Target, the putative ribosomal N-acetyltransferase YdaF from Streptomyces: MAGSHHDKHVLPELRTAVSTLTLCLLTAEQADEYYALIDRNREHLTQHGDYQALAASDYETAHAELLNDPSPSLRCGVLLHSALIGRVDLVAVNPPKYGLGYWLDREATGHGYATAACRALIEYGATVLGATDVFAGVTHGNGKSDAVLTRLGFQVAEVFGTYTRYHRALVASPCAYPA

Starting design, a 68-residue minibinder: SARKIFEKFFNVMRRNFPGSPFDADKQVELFREFLKEEYPELTEEQIDELAAEFEEFVKKHAVSFRNI

In silico complex, binder last:
């Protein structure tokens, strides 16, 4: 077929406010490193009762997940000095309204990396994807994630018995108009 | 109430999915399956009514299953 085609990811490697921390699309090319990340974090992943199935993944299950194209959602790896330390997702639940999710290696928590990664992906969502609203959920007892969302400017939208929904309305960039 | 049913479904989803994201249409499909399994006494009409209310909720709140 004549015409242009794209055989590469459309999301470039994104810089964050932390110079050594970047985001990339998480694909099957990273399956070995991704599986190693899960394997060393199985207890960390389940500490609040979530992620039971992910934490139970063997290599083949983890690899199969990454073979599945997440489009139009963004599935990103969080890279610290080019090493995979976590993931962050912008989930196309009902564009222009998106969900936000993340998790980090236990050894990487407590350094502002989750905040920096999430901020970069939200900014990409607002400027490139036209995202107008982002939502996130936090299981009760996970105060570190409550703090991350608060630092990112989210506010409580609804409290359930076992988790809290957070929301942030994104400010659209002004456009110059001809007079 | 419908909100308690929604929360039960979200708890199941947070535990059992490996983190693959779902759009609202897929979530409604899975919610219907959940209703049939957990509430076998519901009629098809009752399932349709709950699923419509769930769809409205999910689309307004962009529900997802991730954070730690």
């Amino acid at each position: 077929m004549a015409g242009s085609h794209h055989d590469k990811h459309v999301l470039p490697e994104l810089r964050t406010a932390v110079s050594t921390l970047t985001l990339c699309l998480l694909t099957a090319e990273q399956a070995d490193e991704y599986y190693a990340l899960i394997d060393r974090n199985r207890e960390h992943l389940t500490q609040h009762g979530d992620y039971q199935a992910l934490a139970a993944s063997d290599y083949e299950t983890a690899h199969a997940e990454l073979l599945n194209d997440p489009s139009p959602s963004l599935r990103c790896g969080v890279l610290l000095h080019s090493a995979l330390i976590g993931r962050v997702d912008l989930v196309a639940v009902n564009p222009p309204k998106y969900g936000l999710g993340y998790w980090l290696d236990r050894e990487a928590t407590g350094h502002g990396y989750a905040t920096a990664a999430c901020r970069a992906l939200i900014e990409y969502g607002a400027t490139v994807l036209g995202a107008t609203d982002v939502f996130a959920g936090v299981t009760h007892g996970n105060g570190k994630s409550d703090a991350v969302l608060t630092r990112l400017g989210f506010q409580v939208a609804e409290v359930f018995g076992t988790y809290t929904r957070y929301h942030r309305a994104l400010v659209a960039s002004p456009c110059a108009y001809p007079a | 109430s419908a909100r308690k049913i929604f929360e039960k479904f979200f708890n199941v989803m947070r535990r059992n999915f490996p983190g693959s994201p779902f759009d609202a249409d897929k979530q409604v499909e899975l919610f219907r399956e959940f209703l049939k399994e957990e509430y076998p006494e519901l009629t098809e009409e009752q399932i349709d009514e709950l699923a419509a209310e769930f769809e409205e909720f999910v689309k307004k709140h962009a529900v997802s299953f991730r954070n730690i």

The site spanned the target's strands and neighbouring loops and helices. Binder helix 1 lay against target D50–A53 and E158–Y163, and the following loop reached target L54, S73, V91 and V93. Helix 3 and the C-terminal tail ran past target F160, N94, F135 and R165.

All structures and binding changes here were computed, not measured. Each design was made from the current lead, initially the starting design, and mutations always refer to the binder.

## Design 1: F57G

The interaction made by the F57G variant was predicted to lose much of its strength against the current lead. In helix 3, binder F57 had rested against target F160, and with glycine the binder could not be placed reliably. Glycine removes the ring and favors helices poorly, so both packing and helix stability may have suffered.

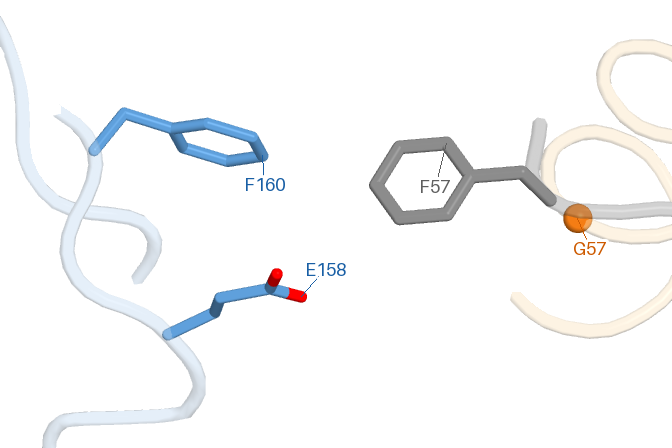
F57G overlaid on the earlier pose, with the old side chain gray, the new residue orange, and target E158 and F160 blue. Only one of the repeated predictions is pictured each time, with dashes for its possible hydrogen bonds; some don't hold up in repeat predictions, and the text doesn't count them.

## Design 2: H61M+S64W

Introducing H61M+S64W gave a steep decline in predicted binding. Binder H61, ending helix 3, had touched target F135 and hydrogen-bonded through its backbone to target R165, while tail residue S64 lay against target V91. No dependable binding mode emerged. Tryptophan may have crowded the tail, but neither mutation was tested alone.

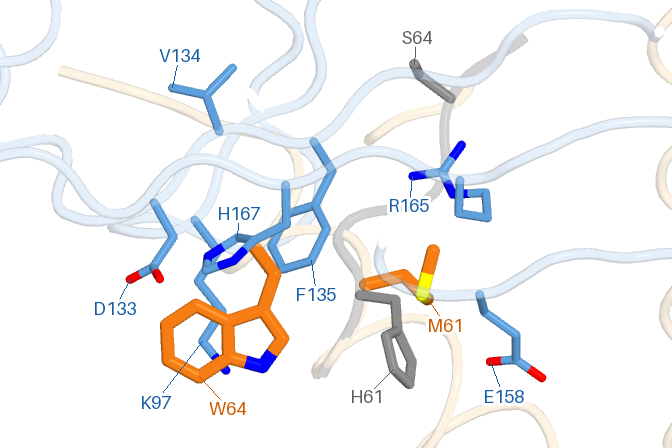
H61M+S64W overlaid on the earlier pose, near target K97, F135, E158 and R165.

## Design 3: R14F

The modelled complex bearing R14F was likely far looser than with the current lead. From helix 1, binder R14 had formed a salt bridge with target D50, hydrogen-bonded to target T139 and the Y51 backbone, and leaned on target Y163. The variant's placement was uncertain. Phenylalanine has neither charge nor side-chain hydrogen-bond donors, which this polar patch probably needed.

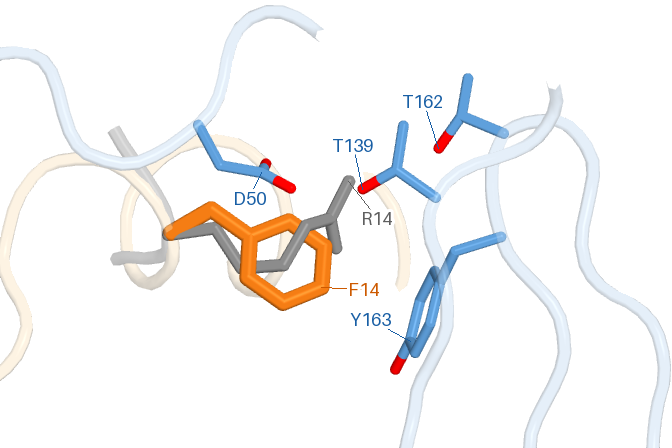
R14F superimposed on the earlier pose, with target D50, T139, T162 and Y163.

## Design 4: K59Q

The K59Q variant, set against the current lead, was a much weaker predicted binder. Binder K59 in helix 3 had lain against target N94 and made a backbone hydrogen bond to it. Glutamine could in principle do both, so the contacts did not explain why no reliable complex emerged.

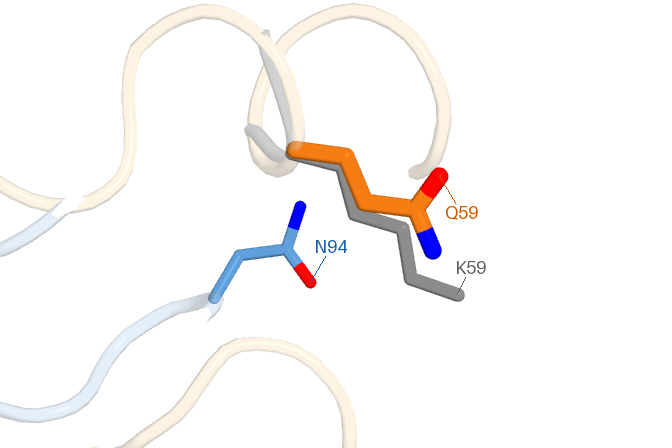
K59Q overlaid on the earlier pose, beside target N94.

## Design 5: G19Y+A24L

The computed interaction of the G19Y+A24L variant lost considerable strength against the current lead. Binder G19, in the loop after helix 1, had only grazed target E65 and R87, whereas tyrosine settled against target Y51, R87 and W103. In helix 2, however, L24 gave up alanine's packing and backbone hydrogen bond with target V93.

Backbone bonds from binder R14 to target Y51 and binder H61 to target R165 also disappeared, as did binder A62's contact with target V93. The added bulk at either position may have shifted the binder.

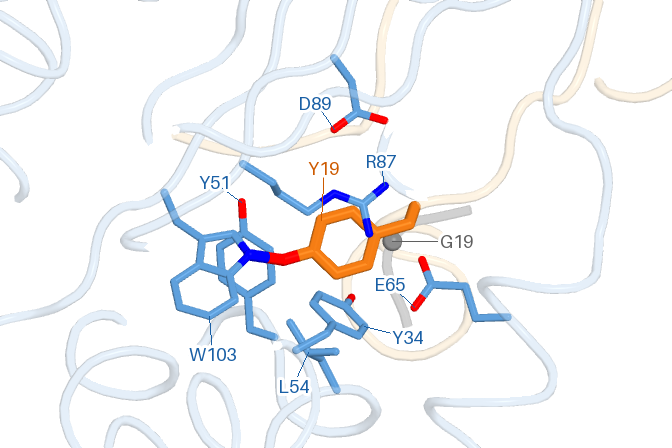
G19Y among target Y51, L54, E65, R87 and W103.

## Design 6: E7S+Q27F

Introducing E7S+Q27F brought a large drop in expected binding. Binder E7 in helix 1 had packed against target F160 and hydrogen-bonded to target G161 and T162, while Q27 in helix 2 scarcely reached target V93. The variant had no trustworthy placement. Serine was perhaps too short to replace glutamate, though F27 could also have been responsible.

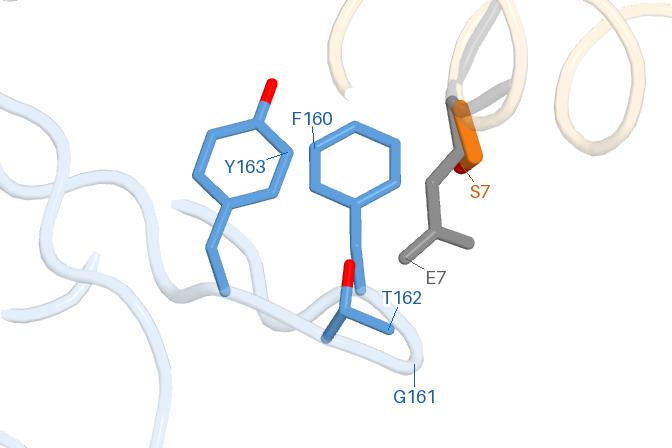
E7S superimposed on the earlier pose, beside target F160–Y163.

## Design 7: V63L

The complex bearing V63L was predicted to be far looser than with the current lead. Binder V63 in the tail had rested on target R165, and leucine's contacts could not be assigned with confidence. Valine's compact, beta-branched shape favors an extended backbone and may have suited this stretch better.

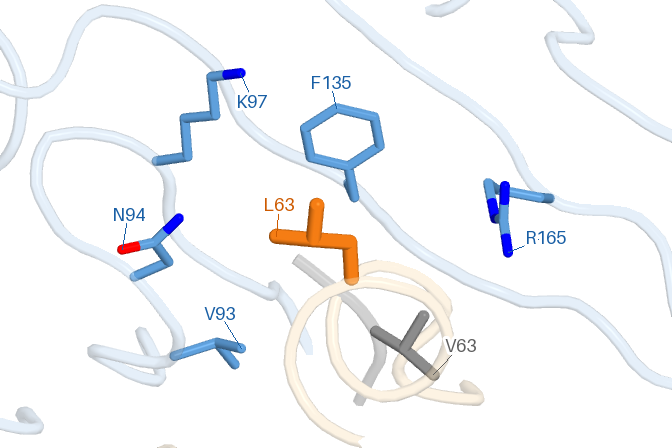
V63L with target V93, N94, K97, F135 and R165.

## Design 8: I68W

The I68W variant, compared with the current lead, was modelled as a far weaker binder. The binder's last residue, I68, had nestled against target L45, Y51 and W103. With tryptophan no convincing arrangement was found, suggesting that the larger ring did not fit.

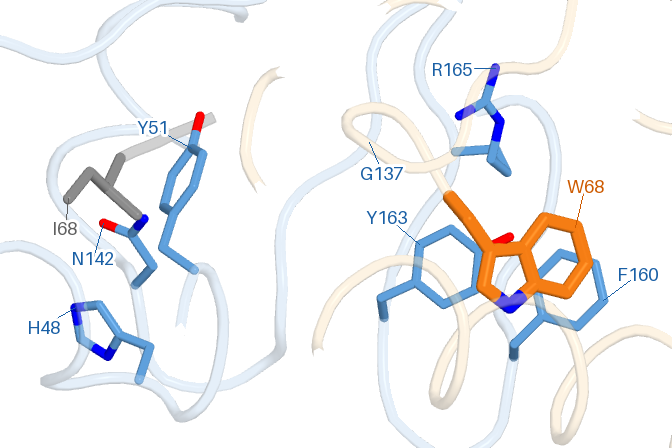
I68W overlaid on the earlier pose, near target H48, Y51, N142 and Y163.

## Design 9: F22L

The interaction made by the F22L variant gained predicted strength over the current lead, and the mutation was carried forward. Both residues at this binder loop position only brushed target V91 and V93. Elsewhere, binder R14 gained a hydrogen bond to target T162, and binder K60 lost its backbone bond to target K97. Direct contacts did not explain the gain, which may have come from how the loop settled.

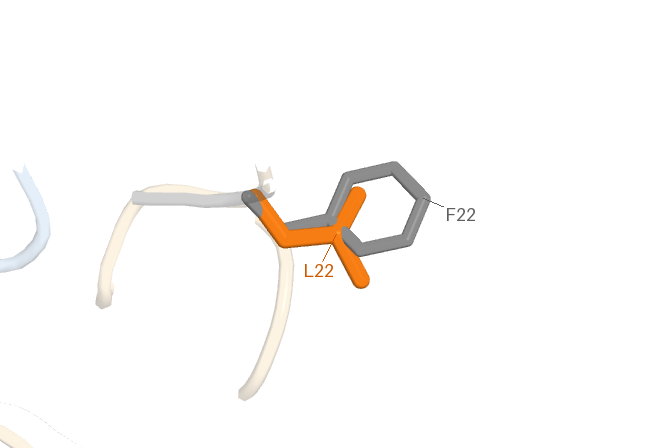
F22L, with no target residue close enough to be drawn.

## Design 10: E7D

Introducing E7D produced essentially no shift in predicted binding, and the F22L design remained the current lead. Aspartate kept the contact with target F160 and the hydrogen bonds to the target's G161 backbone and T162 side chain, but missed the T162 backbone. Binder N11 lost its bond to target T162, while binder K60 regained its bond to target K97. A shorter carboxylate apparently sufficed.

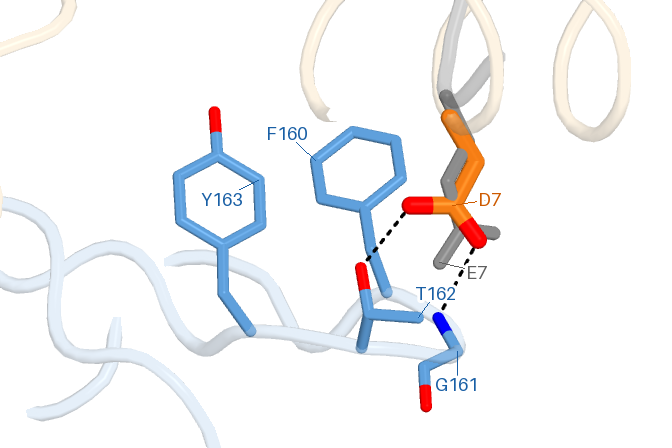
E7D beside target F160, G161, T162 and Y163.

## Design 11: F57L+I68V

The modelled complex bearing F57L+I68V was likely looser than with the current lead. Binder L57 only skimmed target F160, where phenylalanine had packed, and binder H61 lost its backbone bond to target R165.

Binder residue 68 moved from target L45, Y51 and W103 to target Y102, V138, S145 and L149, with backbone hydrogen bonds to target G137, N142 and S145. Since the tail found new partners, the missing ring at 57 was a plausible cause, though it was not isolated.

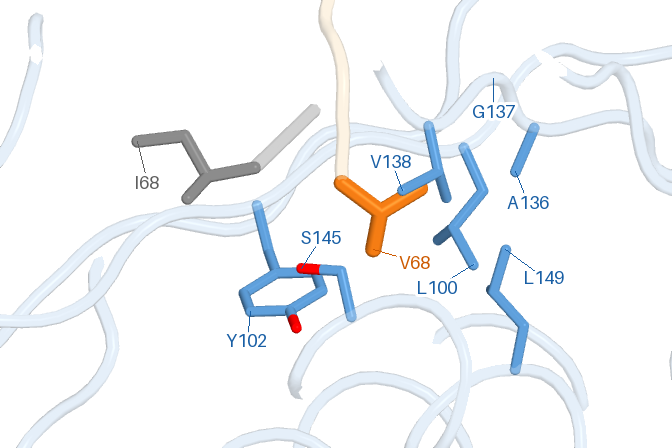
I68V among target Y102, G137, V138, S145 and L149.

## Design 12: H61Y

The H61Y variant, set against the current lead, was a weaker predicted binder. Like histidine, tyrosine lay against target F135 and made a backbone hydrogen bond to target R165. These unchanged contacts left the decline unexplained.

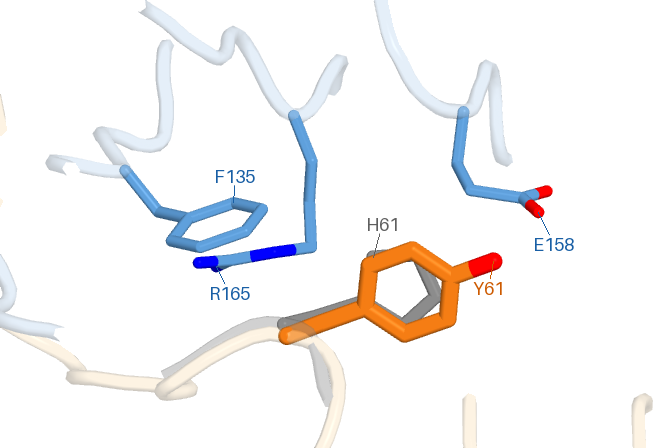
H61Y with target F135, E158 and R165.

## Design 13: F57R+I68T

The interaction made by the F57R+I68T variant lost a great deal of computed strength against the current lead. Binder F57 had covered target F160, and binder I68 had met target L45, Y51 and W103. With charged and polar replacements, the binder's position became uncertain. Lost hydrophobic packing at either site, or both, was a likely reason.

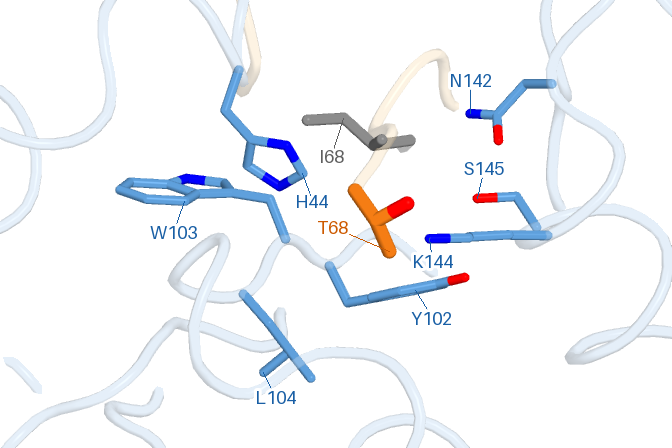
I68T near target H44, Y102, W103, N142 and S145.

## Design 14: P21L+R66N

Introducing P21L+R66N improved predicted binding, and both mutations joined F22L in the current lead. In the binder loop, L21 kept proline's contacts with target P70 and S73 and extended to target R75, D89 and V91. In the tail, R66 had formed salt bridges with target E65 and D89 but sat near the like charge of target R87. Neutral N66 instead hydrogen-bonded to target D89 and touched target G101.

Binder P18 also gained contact with target Y51, and the binder's G19 backbone bonded to target R87. Binder R14 lost its bond to target T162, and binder N67 its packing against target G137. Broader packing and relief of repulsion may both have helped, but their shares were unknown.

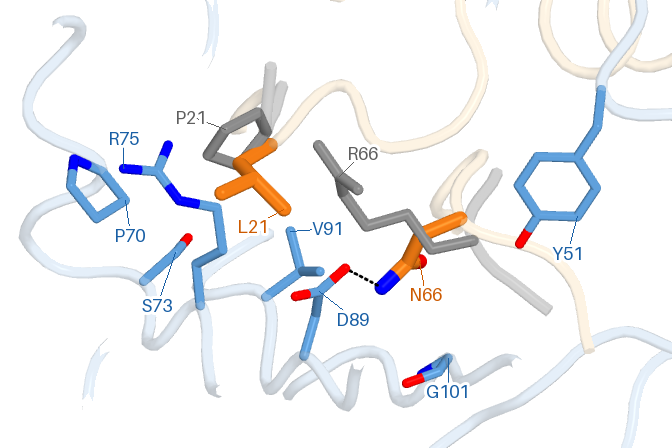
P21L+R66N with target P70, S73, R75, D89, V91 and G101.

## Design 15: E7I

The complex bearing E7I was expected to be far looser than with the current lead. Isoleucine still touched target F160 but lost the hydrogen bonds to target G161 and T162. Binder H61 lost contact with target E158, and binder I68 with target G101 and Y102. New bonds from binder R14 to target T162 and binder N67 to target G137 did not compensate. Given that aspartate was tolerated, the carboxylate's hydrogen bonds probably mattered more than side-chain length.

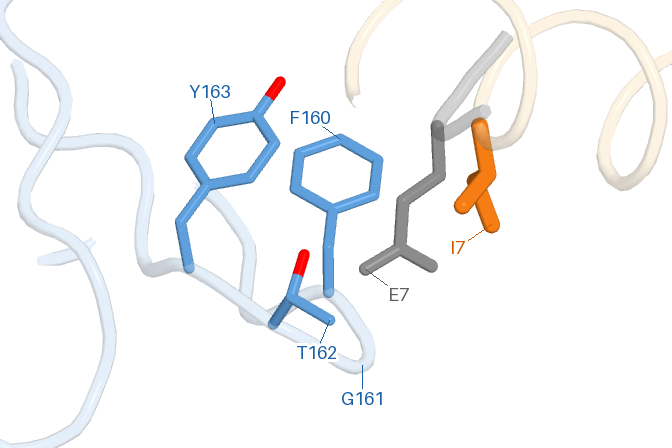
E7I beside target F160–Y163.

## The final design and what the target wanted

The best design was design 14, carrying P21L+F22L+R66N. It was predicted to bind far better than the start, with a confidently modelled interface.

Final sequence: SARKIFEKFFNVMRRNFPGSLLDADKQVELFREFLKEEYPELTEEQIDELAAEFEEFVKKHAVSFNNI

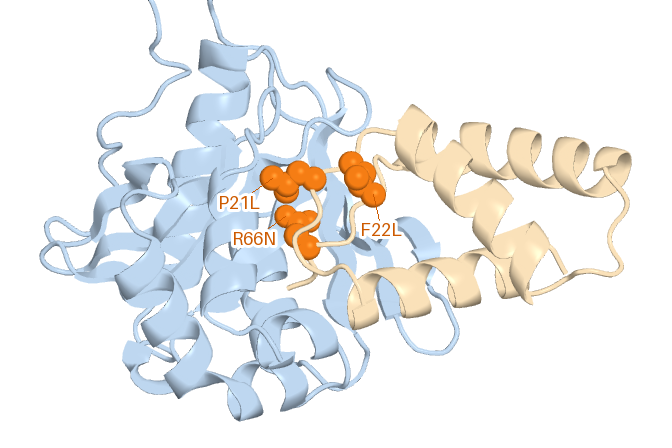
The final complex, with the target pale blue, the binder pale orange, and the P21L+F22L+R66N side chains as orange spheres.

In binder helix 1, the predictions favored an acidic residue at 7 for target G161 and T162, and arginine at 14 for target D50. In the loop they favored leucine at 22, along with the pairing of leucine at 21 and neutral asparagine at tail position 66, both near target D89. Toward the binder's C-terminus they favored keeping F57 against target F160, K59 by target N94, H61 against target F135, V63 against target R165, and isoleucine at 68, which finished beside target Y102 and L149.

The predictions disfavored hydrophobic replacements at binder positions 7 and 14, removal of the ring at 57, and larger side chains at 61, 63 and 68. Even conservative mutations at 59 and 63 were computed to be costly.